# Replacing residues in a nanobody against a LexA family protein

Target, a LexA family protein from Clostridiaceae: MITEKQKKVLKAIHYYINANGISPSMRNLCDLLGLKSKSTIYSHLSNLQRDGFITKIDTIPRSIKITDAGLKEIKR

Starting nanobody, numbered sequentially along its chain: QVQLVESGGGVVQPGRSLRLSCAASGFTSDEYVMGWYRQAPGKQRELVAYITSRKGKTNYADSVKGRFTISRDNSKNTMYLQMNSLKPEDTAVYYCARFDLDAEPEIYWGQGTQVTVSS

In silico complex, binder last:
């Protein structure tokens, strides 16, 4: 089950894509969430990807996409 | 019950300024993003600017950078958009929007205020 912090990260990704039409960078997510450390974001993204809520390609900037499962999880 | 009320729109000549206001009420989250979006006739709604509740981080569309400034007054629960050096391309309905990170995954929209820039 997704944690509340991971759900906030997922919501921030969703908002950014909806607002800007492109996937967020790591810096964009840090700014949205008020986080100081990129390592915290990396951990949340890895867990979200492992659990099937997002996809990403680590070598491609702005490659985060929310899956259908991720969209359903935001609404719970 | 939540409410967003925009004001400050109007008709102005190119090169002039307008200041939009958005008063928010009924919201309980202190972790949110507020912003301005605009929609010109026949075009999709696009982001103009947003500001975060935490640390006040701002983001601007490239087309308005250097001309528009988003700000907020927490004591009045009001967000502002200062629009300088207006161009005909800025003509659109401007919507205040809010997204609460601690609440339902919906963007709350105001009713919109018309901004028209023409000679």
């Amino acid at each position: 089950m997704i944690t509340e912090k991971q759900k906030k990260v997922l919501k921030a990704i969703h908002y950014y894509i909806n607002a800007n039409g492109i996937s967020p960078s790591m810096r964009n997510l840090c700014d949205l969430l008020g986080l100081k450390s990129k390592s915290t974001i990396y951990s949340h993204l890895s867990n979200l990807q492992r659990d099937g809520f997002i996809t990403k390609i680590d070598t491609i900037p702005r490659s985060i996409k929310i899956t259908d499962a991720g969209l359903k999880e935001i609404k719970r | 019950q939540v409410q967003l009320v925009e004001s400050g729109g109007g008709v102005v000549q190119p090169g002039r300024s307008l200041r939009l206001s958005c008063a928010a009420s009924g919201f309980t989250s202190d972790e949110y993003v507020m912003g301005w979006y605009r929609q010109a006739p026949g075009k999709q709604r696009e982001l103009v600017a947003y500001i975060t509740s935490r640390k006040g981080k701002t983001n601007y569309a490239d087309s308005v950078k250097g001309r528009f400034t988003i700000s907020r007054d927490n004591s009045k629960n009001t967000m502002y958009l200062q629009m300088n050096s207006l161009k005909p391309e800025d003509t659109a309905v401007y919507y205040c929007a809010r997204f609460d990170l601690d609440a339902e995954p919906e963007i709350y929209w105001g009713q919109g205020t018309q901004v028209t820039v023409s000679s």

The structures and effects described here are computed predictions, and none has been tested experimentally.

## Round 1: Glu31→Ser + Phe99→Ile

Within the binder, Glu31→Ser + Phe99→Ile decreases predicted affinity for the target. The pair removes a negative charge from CDR1, the first binding loop, and an aromatic ring from CDR3, the third. Neither this variant nor the starting nanobody can be placed reliably on the target, so contacts cannot explain the loss. The start remains the working design.

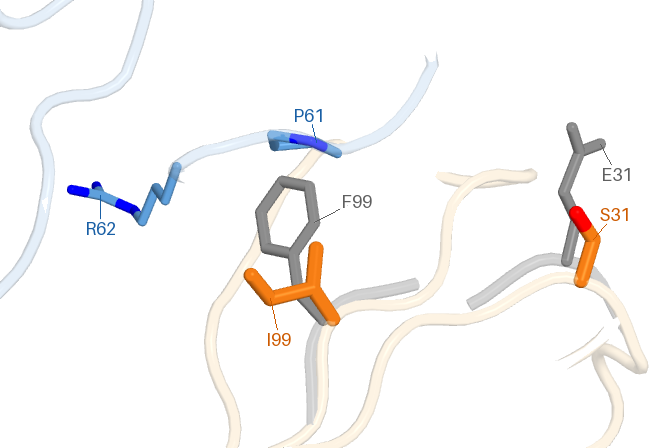
Glu31→Ser + Phe99→Ile with target Pro61 and Arg62, the old binder laid onto the new pose, showing old side chains in gray, new ones in orange and target residues in blue. The close-ups each come from a single predicted structure, whose polar contacts are dashed; the text goes by what most predictions agree on, which may be fewer bonds.

## Round 2: Thr52→Gln

The Thr52→Gln variant is predicted to perform worse than the working design. Glutamine puts a longer, more flexible polar side chain in CDR2. With the binding geometry uncertain, the cause stays open, and threonine is kept.

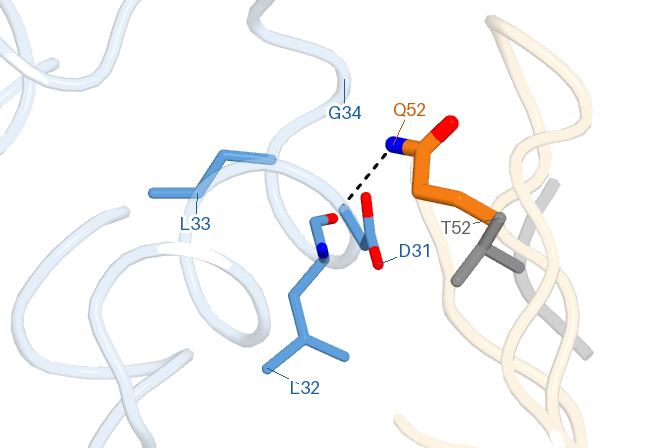
Thr52→Gln with target Asp31, Leu32, Leu33 and Gly34.

## Round 3: Tyr50→Phe + Leu101→Tyr

Next is Tyr50→Phe + Leu101→Tyr, and computed affinity worsens. CDR2 loses a hydroxyl group while CDR3 gains a bulky aromatic ring. There is no dependable pose to interpret, and the two effects cannot be separated. Neither replacement is retained.

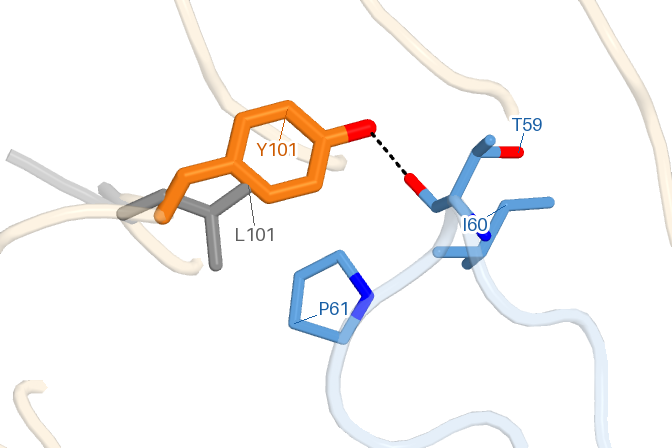
Leu101→Tyr with target Thr59, Ile60 and Pro61, the old binder overlaid on the new pose.

## Round 4: Ile107→Val

For Ile107→Val, modelled binding shows a loss relative to the working design. Valine keeps the branched, hydrophobic character of this CDR3 residue but is a carbon smaller. Reach may matter here, though the placement is too uncertain to tell. Isoleucine stays.

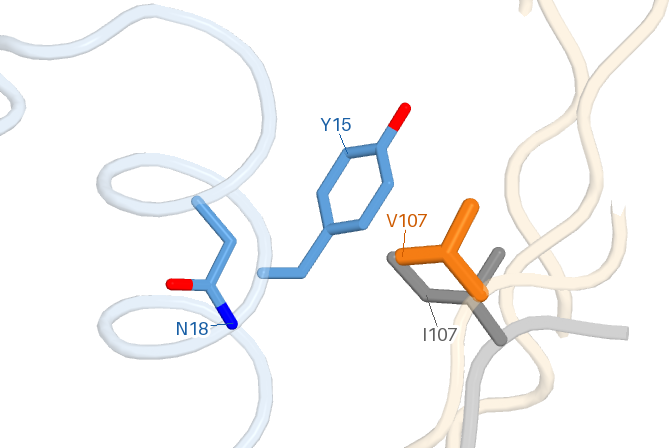
Ile107→Val with target Tyr15 and Asn18.

## Round 5: Tyr50→Leu + Ala103→Thr

Making Tyr50→Leu + Ala103→Thr lowers the binder's expected affinity. It takes a ring out of CDR2 and adds a branched polar side chain to CDR3. The complex is still poorly defined, so either change could be responsible, and both are dropped.

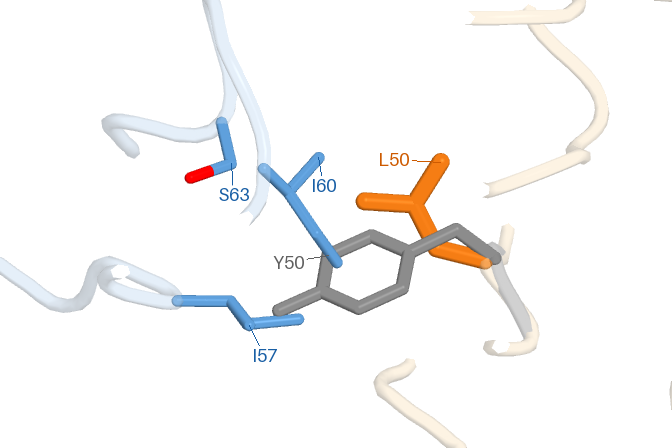
Tyr50→Leu with target Ile57, Ile60 and Ser63, the old binder overlaid on the new pose.

## Round 6: Leu101→Asp

Against the target, Leu101→Asp is predicted to fare worse than the working design. A hydrophobic CDR3 side chain becomes a short, charged one that would be costly to bury. Without a trustworthy pose, that is only a possible explanation. Leucine is kept.

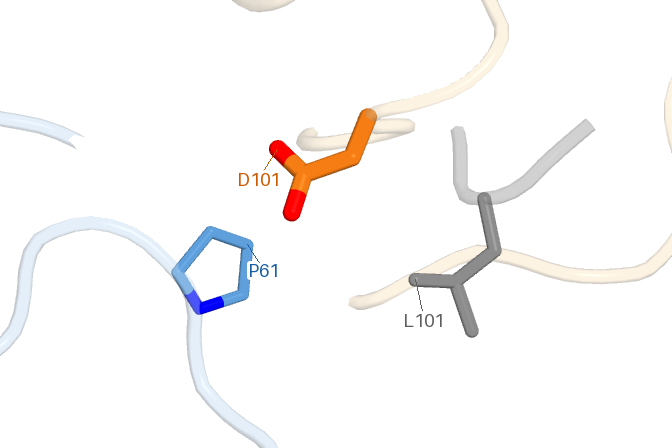
Leu101→Asp with target Pro61, the old binder overlaid on the new pose.

## Round 7: Phe99→Asp

With Phe99→Asp, predicted affinity falls. As in the first round, CDR3 loses its phenylalanine ring, this time with no accompanying replacement. This suggests that the position prefers a ring to a small acid, although no reliable contacts are available to show why. The working design is still the start.

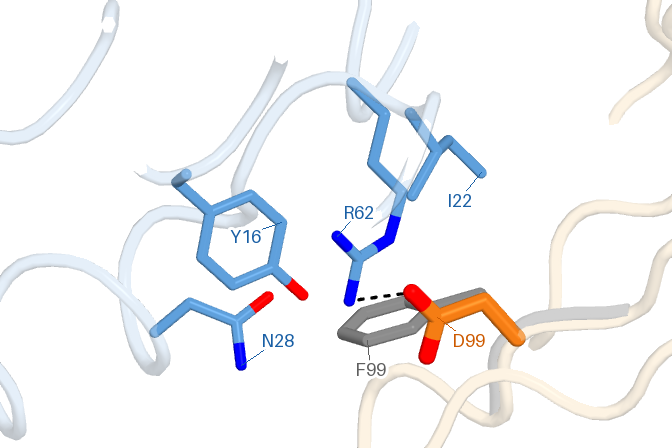
Phe99→Asp with target Tyr16, Ile22, Asn28 and Arg62, the old binder overlaid on the new pose.

## Round 8: Asp102→Tyr

Computed binding for Asp102→Tyr comes out below that of the working design. A small acid in CDR3 gives way to a large aromatic group, and the nanobody still has no clear seat on the target. The loss goes unexplained, and aspartate stays.

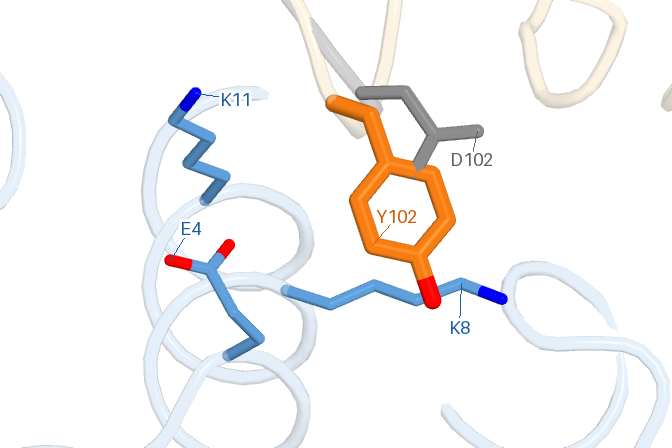
Asp102→Tyr with target Glu4, Lys8 and Lys11.

## Round 9: Phe99→Tyr

Within the binder, Phe99→Tyr greatly increases predicted affinity. Where the phenylalanine version had no settled position, this one adopts a credible pose. Tyr99 in CDR3 lies against Lys11, His14 and Tyr15 on a target helix, and forms hydrogen bonds with His14 and the backbone of Lys11.

Tyrosine differs from phenylalanine only by a hydroxyl group. The likely benefit is that it keeps the broad ring for packing while adding directional polar interactions that help locate the loop. This variant becomes the working design.

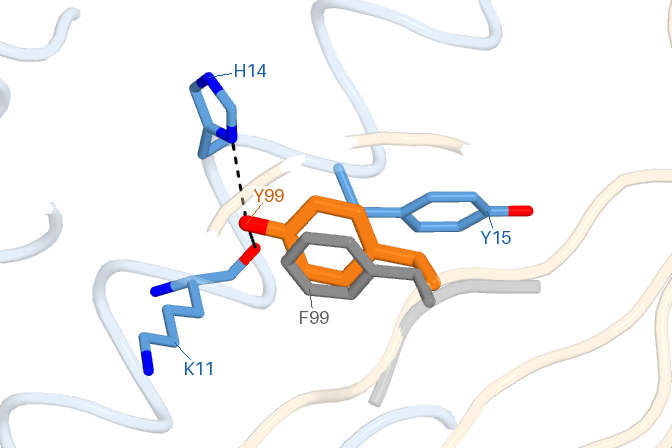
Phe99→Tyr with target Lys11, His14 and Tyr15.

## Round 10: Tyr50→Leu

The Tyr50→Leu variant is predicted to perform far worse than the working design. Tyr50 in CDR2 rests against target Leu32, and with leucine in its place the pose becomes unreliable. Hydrophobicity alone appears insufficient, and the tyrosine's reach, flat shape or hydroxyl may be needed. That fits both earlier pairs that replaced it. Tyr50 stays.

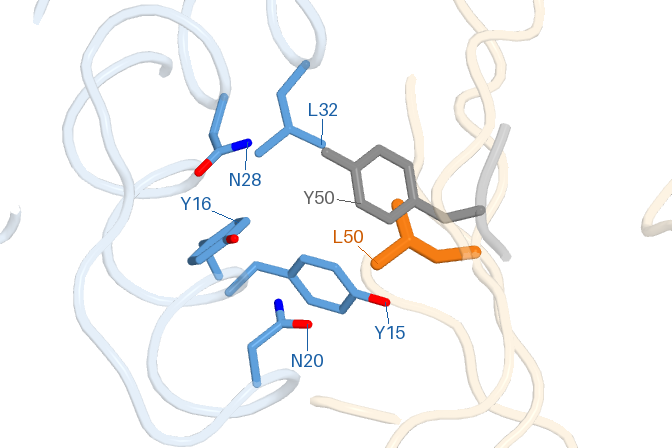
Tyr50→Leu with target Tyr15, Tyr16, Asn20, Asn28 and Leu32.

## Round 11: Pro105→Trp

Next comes Pro105→Trp, and modelled affinity drops sharply. Pro105 in CDR3 nestles against target Ile74 and Lys75, whereas the tryptophan variant cannot be positioned with confidence. Proline is compact and restricts the backbone, so tryptophan may both loosen the loop and crowd this patch. Proline is retained.

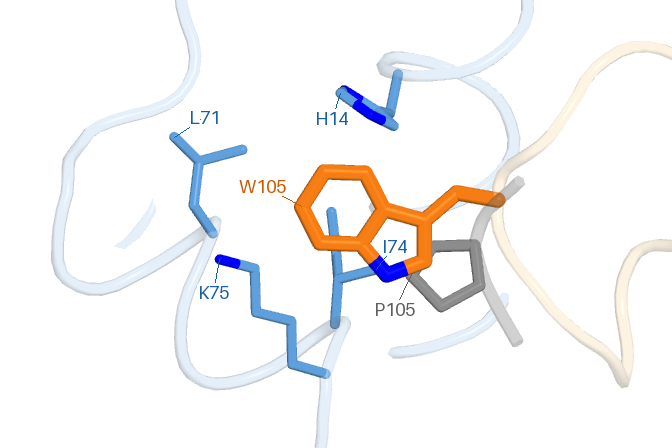
Pro105→Trp with target His14, Leu71, Ile74 and Lys75.

## Round 12: Arg54→Ile

For Arg54→Ile, predicted binding shows a gain over the working design. Arg54 in CDR2 holds its positive charge close to the positive Lys5 of the target. Isoleucine is neutral and only grazes target Leu33 and Gly34, so the gain probably owes more to relieved repulsion than to new packing. Ile54 joins Tyr99 in the working design.

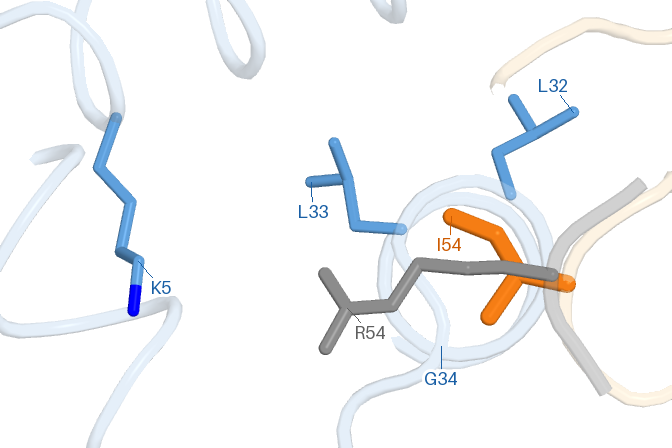
Arg54→Ile with target Lys5, Leu32, Leu33 and Gly34.

## Round 13: Pro105→Asn

The Pro105→Asn replacement greatly decreases the binder's computed affinity. Proline's packing against target Ile74 and Lys75 gives way to a glancing contact with target Lys11.

The interface also shifts elsewhere. Binder Tyr99 loses its hydrogen bond to the target's Lys11 backbone, and binder Ile107 leaves target Asn18 and Ala19. Binder Leu47 and Tyr50 now meet target Ala19 and Tyr15, respectively, and binder Asp100 gains a backbone hydrogen bond to target Lys11, but these apparently do not compensate. Since two very different substitutes fare badly, proline plausibly shapes the loop as well as touching the target. It stays.

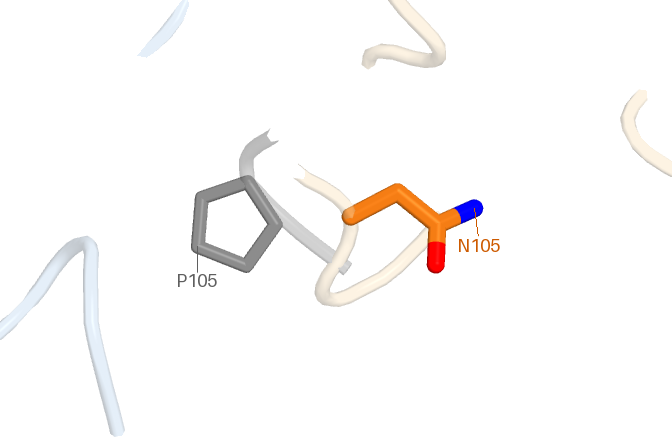
Pro105→Asn, the old binder overlaid on the new pose, with no target residue near enough to draw.

## Round 14: Asp102→Gln

Against the target, Asp102→Gln is expected to perform worse than the working design. Asp102 in CDR3 only brushes target Lys8 and Lys11, while glutamine makes fuller contact with Lys8. A negative charge near these lysines may be worth more than the added packing, which would also fit the loss with neutral tyrosine. Aspartate is kept.

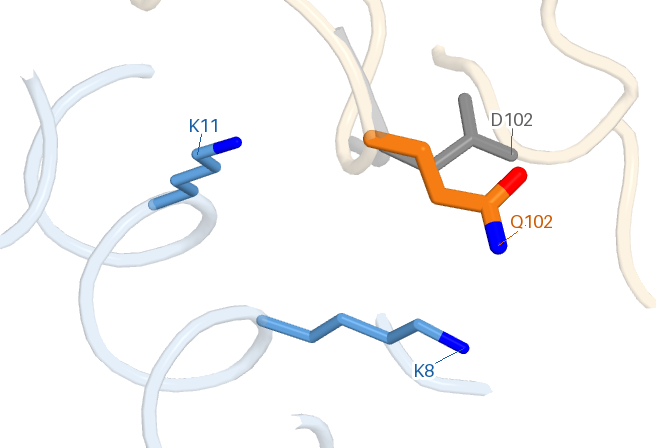
Asp102→Gln with target Lys8 and Lys11.

## Round 15: Lys57→Tyr + Ala103→Trp

With Lys57→Tyr + Ala103→Trp, predicted affinity worsens by a wide margin. The direct contacts do not explain it: CDR2 position 57 still leans on target Asp31, and CDR3 position 103 keeps its backbone hydrogen bond to target Lys11.

Elsewhere, binder Val33 loses contact with target Leu32, and binder Lys55 and Tyr99 lose hydrogen bonds to the target backbone at Gly34 and Lys11, respectively. Lys55 also ends up near the like-charged target Lys36. Binder Tyr50 gains packing against target Tyr15, and binder Asp100 a backbone hydrogen bond to target Lys11. The added bulk may shift the whole fit, but neither replacement can be singled out, and both are dropped.

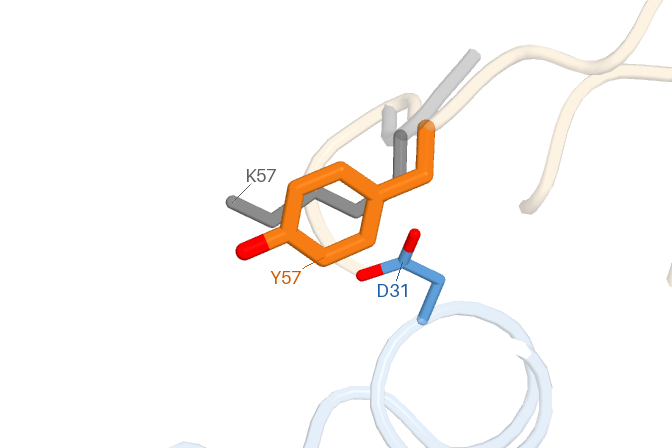
Lys57→Tyr with target Asp31.

## Round 16: Ile54→Glu + Ala103→Gly

Modelled binding for Ile54→Glu + Ala103→Gly comes out ahead of the working design. Glu54 sits against target Gly34, a loop residue that isoleucine only skimmed, and Gly103 preserves the backbone hydrogen bond to target Lys11. In the binder's framework, Tyr37 gains a hydrogen bond to target Asn20, while binder Lys55 loses its bond to the Gly34 backbone.

Glutamate may suit a spot where arginine met a positive charge. Glycine may help CDR3 settle, consistent with the poorer pairs carrying threonine or tryptophan there. Neither effect is isolated, and both replacements enter the working design.

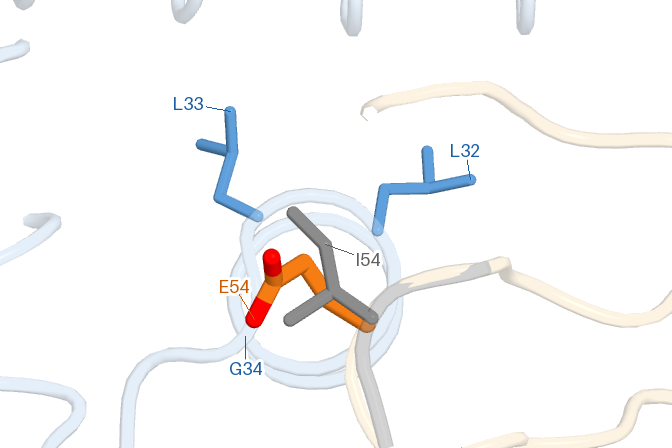
Ile54→Glu with target Leu32, Leu33 and Gly34.

## Round 17: Val33→Ala + Lys57→Arg

Within the binder, Val33→Ala + Lys57→Arg steeply reduces predicted affinity. Beforehand, Val33 in CDR1 fits against target Tyr15 and Leu32, and Lys57 in CDR2 against target Asp31. Afterward, no dependable pose remains. Alanine could leave a hydrophobic gap, or arginine's broader tip could fit poorly despite keeping the charge. The pair cannot distinguish these possibilities, and neither replacement is kept.

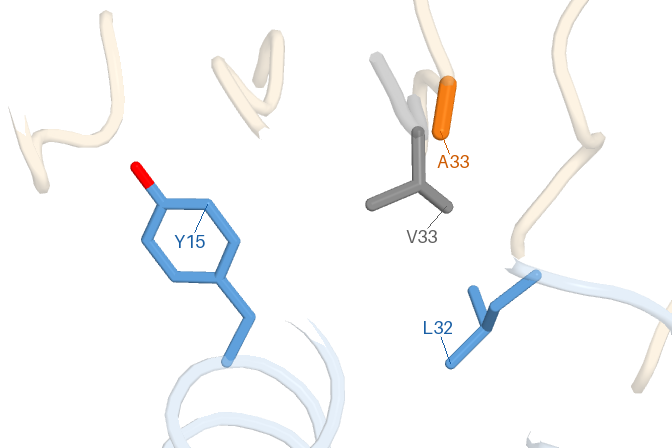
Val33→Ala with target Tyr15 and Leu32.

## The final design: Arg54→Glu + Phe99→Tyr + Ala103→Gly

The best design overall is the one from round 16: QVQLVESGGGVVQPGRSLRLSCAASGFTSDEYVMGWYRQAPGKQRELVAYITSEKGKTNYADSVKGRFTISRDNSKNTMYLQMNSLKPEDTAVYYCARYDLDGEPEIYWGQGTQVTVSS

It is predicted to bind far better than the start, with moderate confidence in the modelled interface.

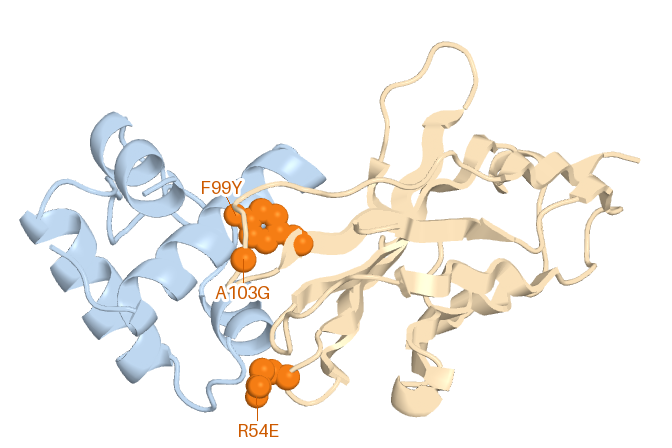
The whole final complex, with the target in pale blue, the binder in pale orange and side chains that differ from the start as orange spheres.

## What this target wants from a binder

The predictions favor a binder that covers the target's helical stretch from Lys8 to Asn20. The clearest preference is for tyrosine at binder position 99, which in the final model packs against target Lys11, His14 and Tyr15 and hydrogen-bonds to His14. Hydrophobic binder residues flank it, with Leu101 on target Lys11 and Ala12, and Ile107 on target Tyr15, Asn18 and Ala19. Framework Tyr37 adds hydrogen bonds to target Tyr15 and Asn20.

Beyond that helix, the models favor binder Val33, Tyr50 and Thr52 gathered around target Leu32, binder Lys57 beside target Asp31, and a compact, rigid Pro105 against target Ile74 and Lys75. Position 103 bonds through the backbone and seems best kept small.

The target's lysines appear to reward acidic partners. Binder Glu31 forms a salt bridge with target Lys8, aspartate is preferred at 102, and position 54 does better without a positive charge. The predictions argue against placing positive charges near those lysines, trimming the hydrophobic contacts, or giving up the binder's Tyr50, Tyr99 or Pro105.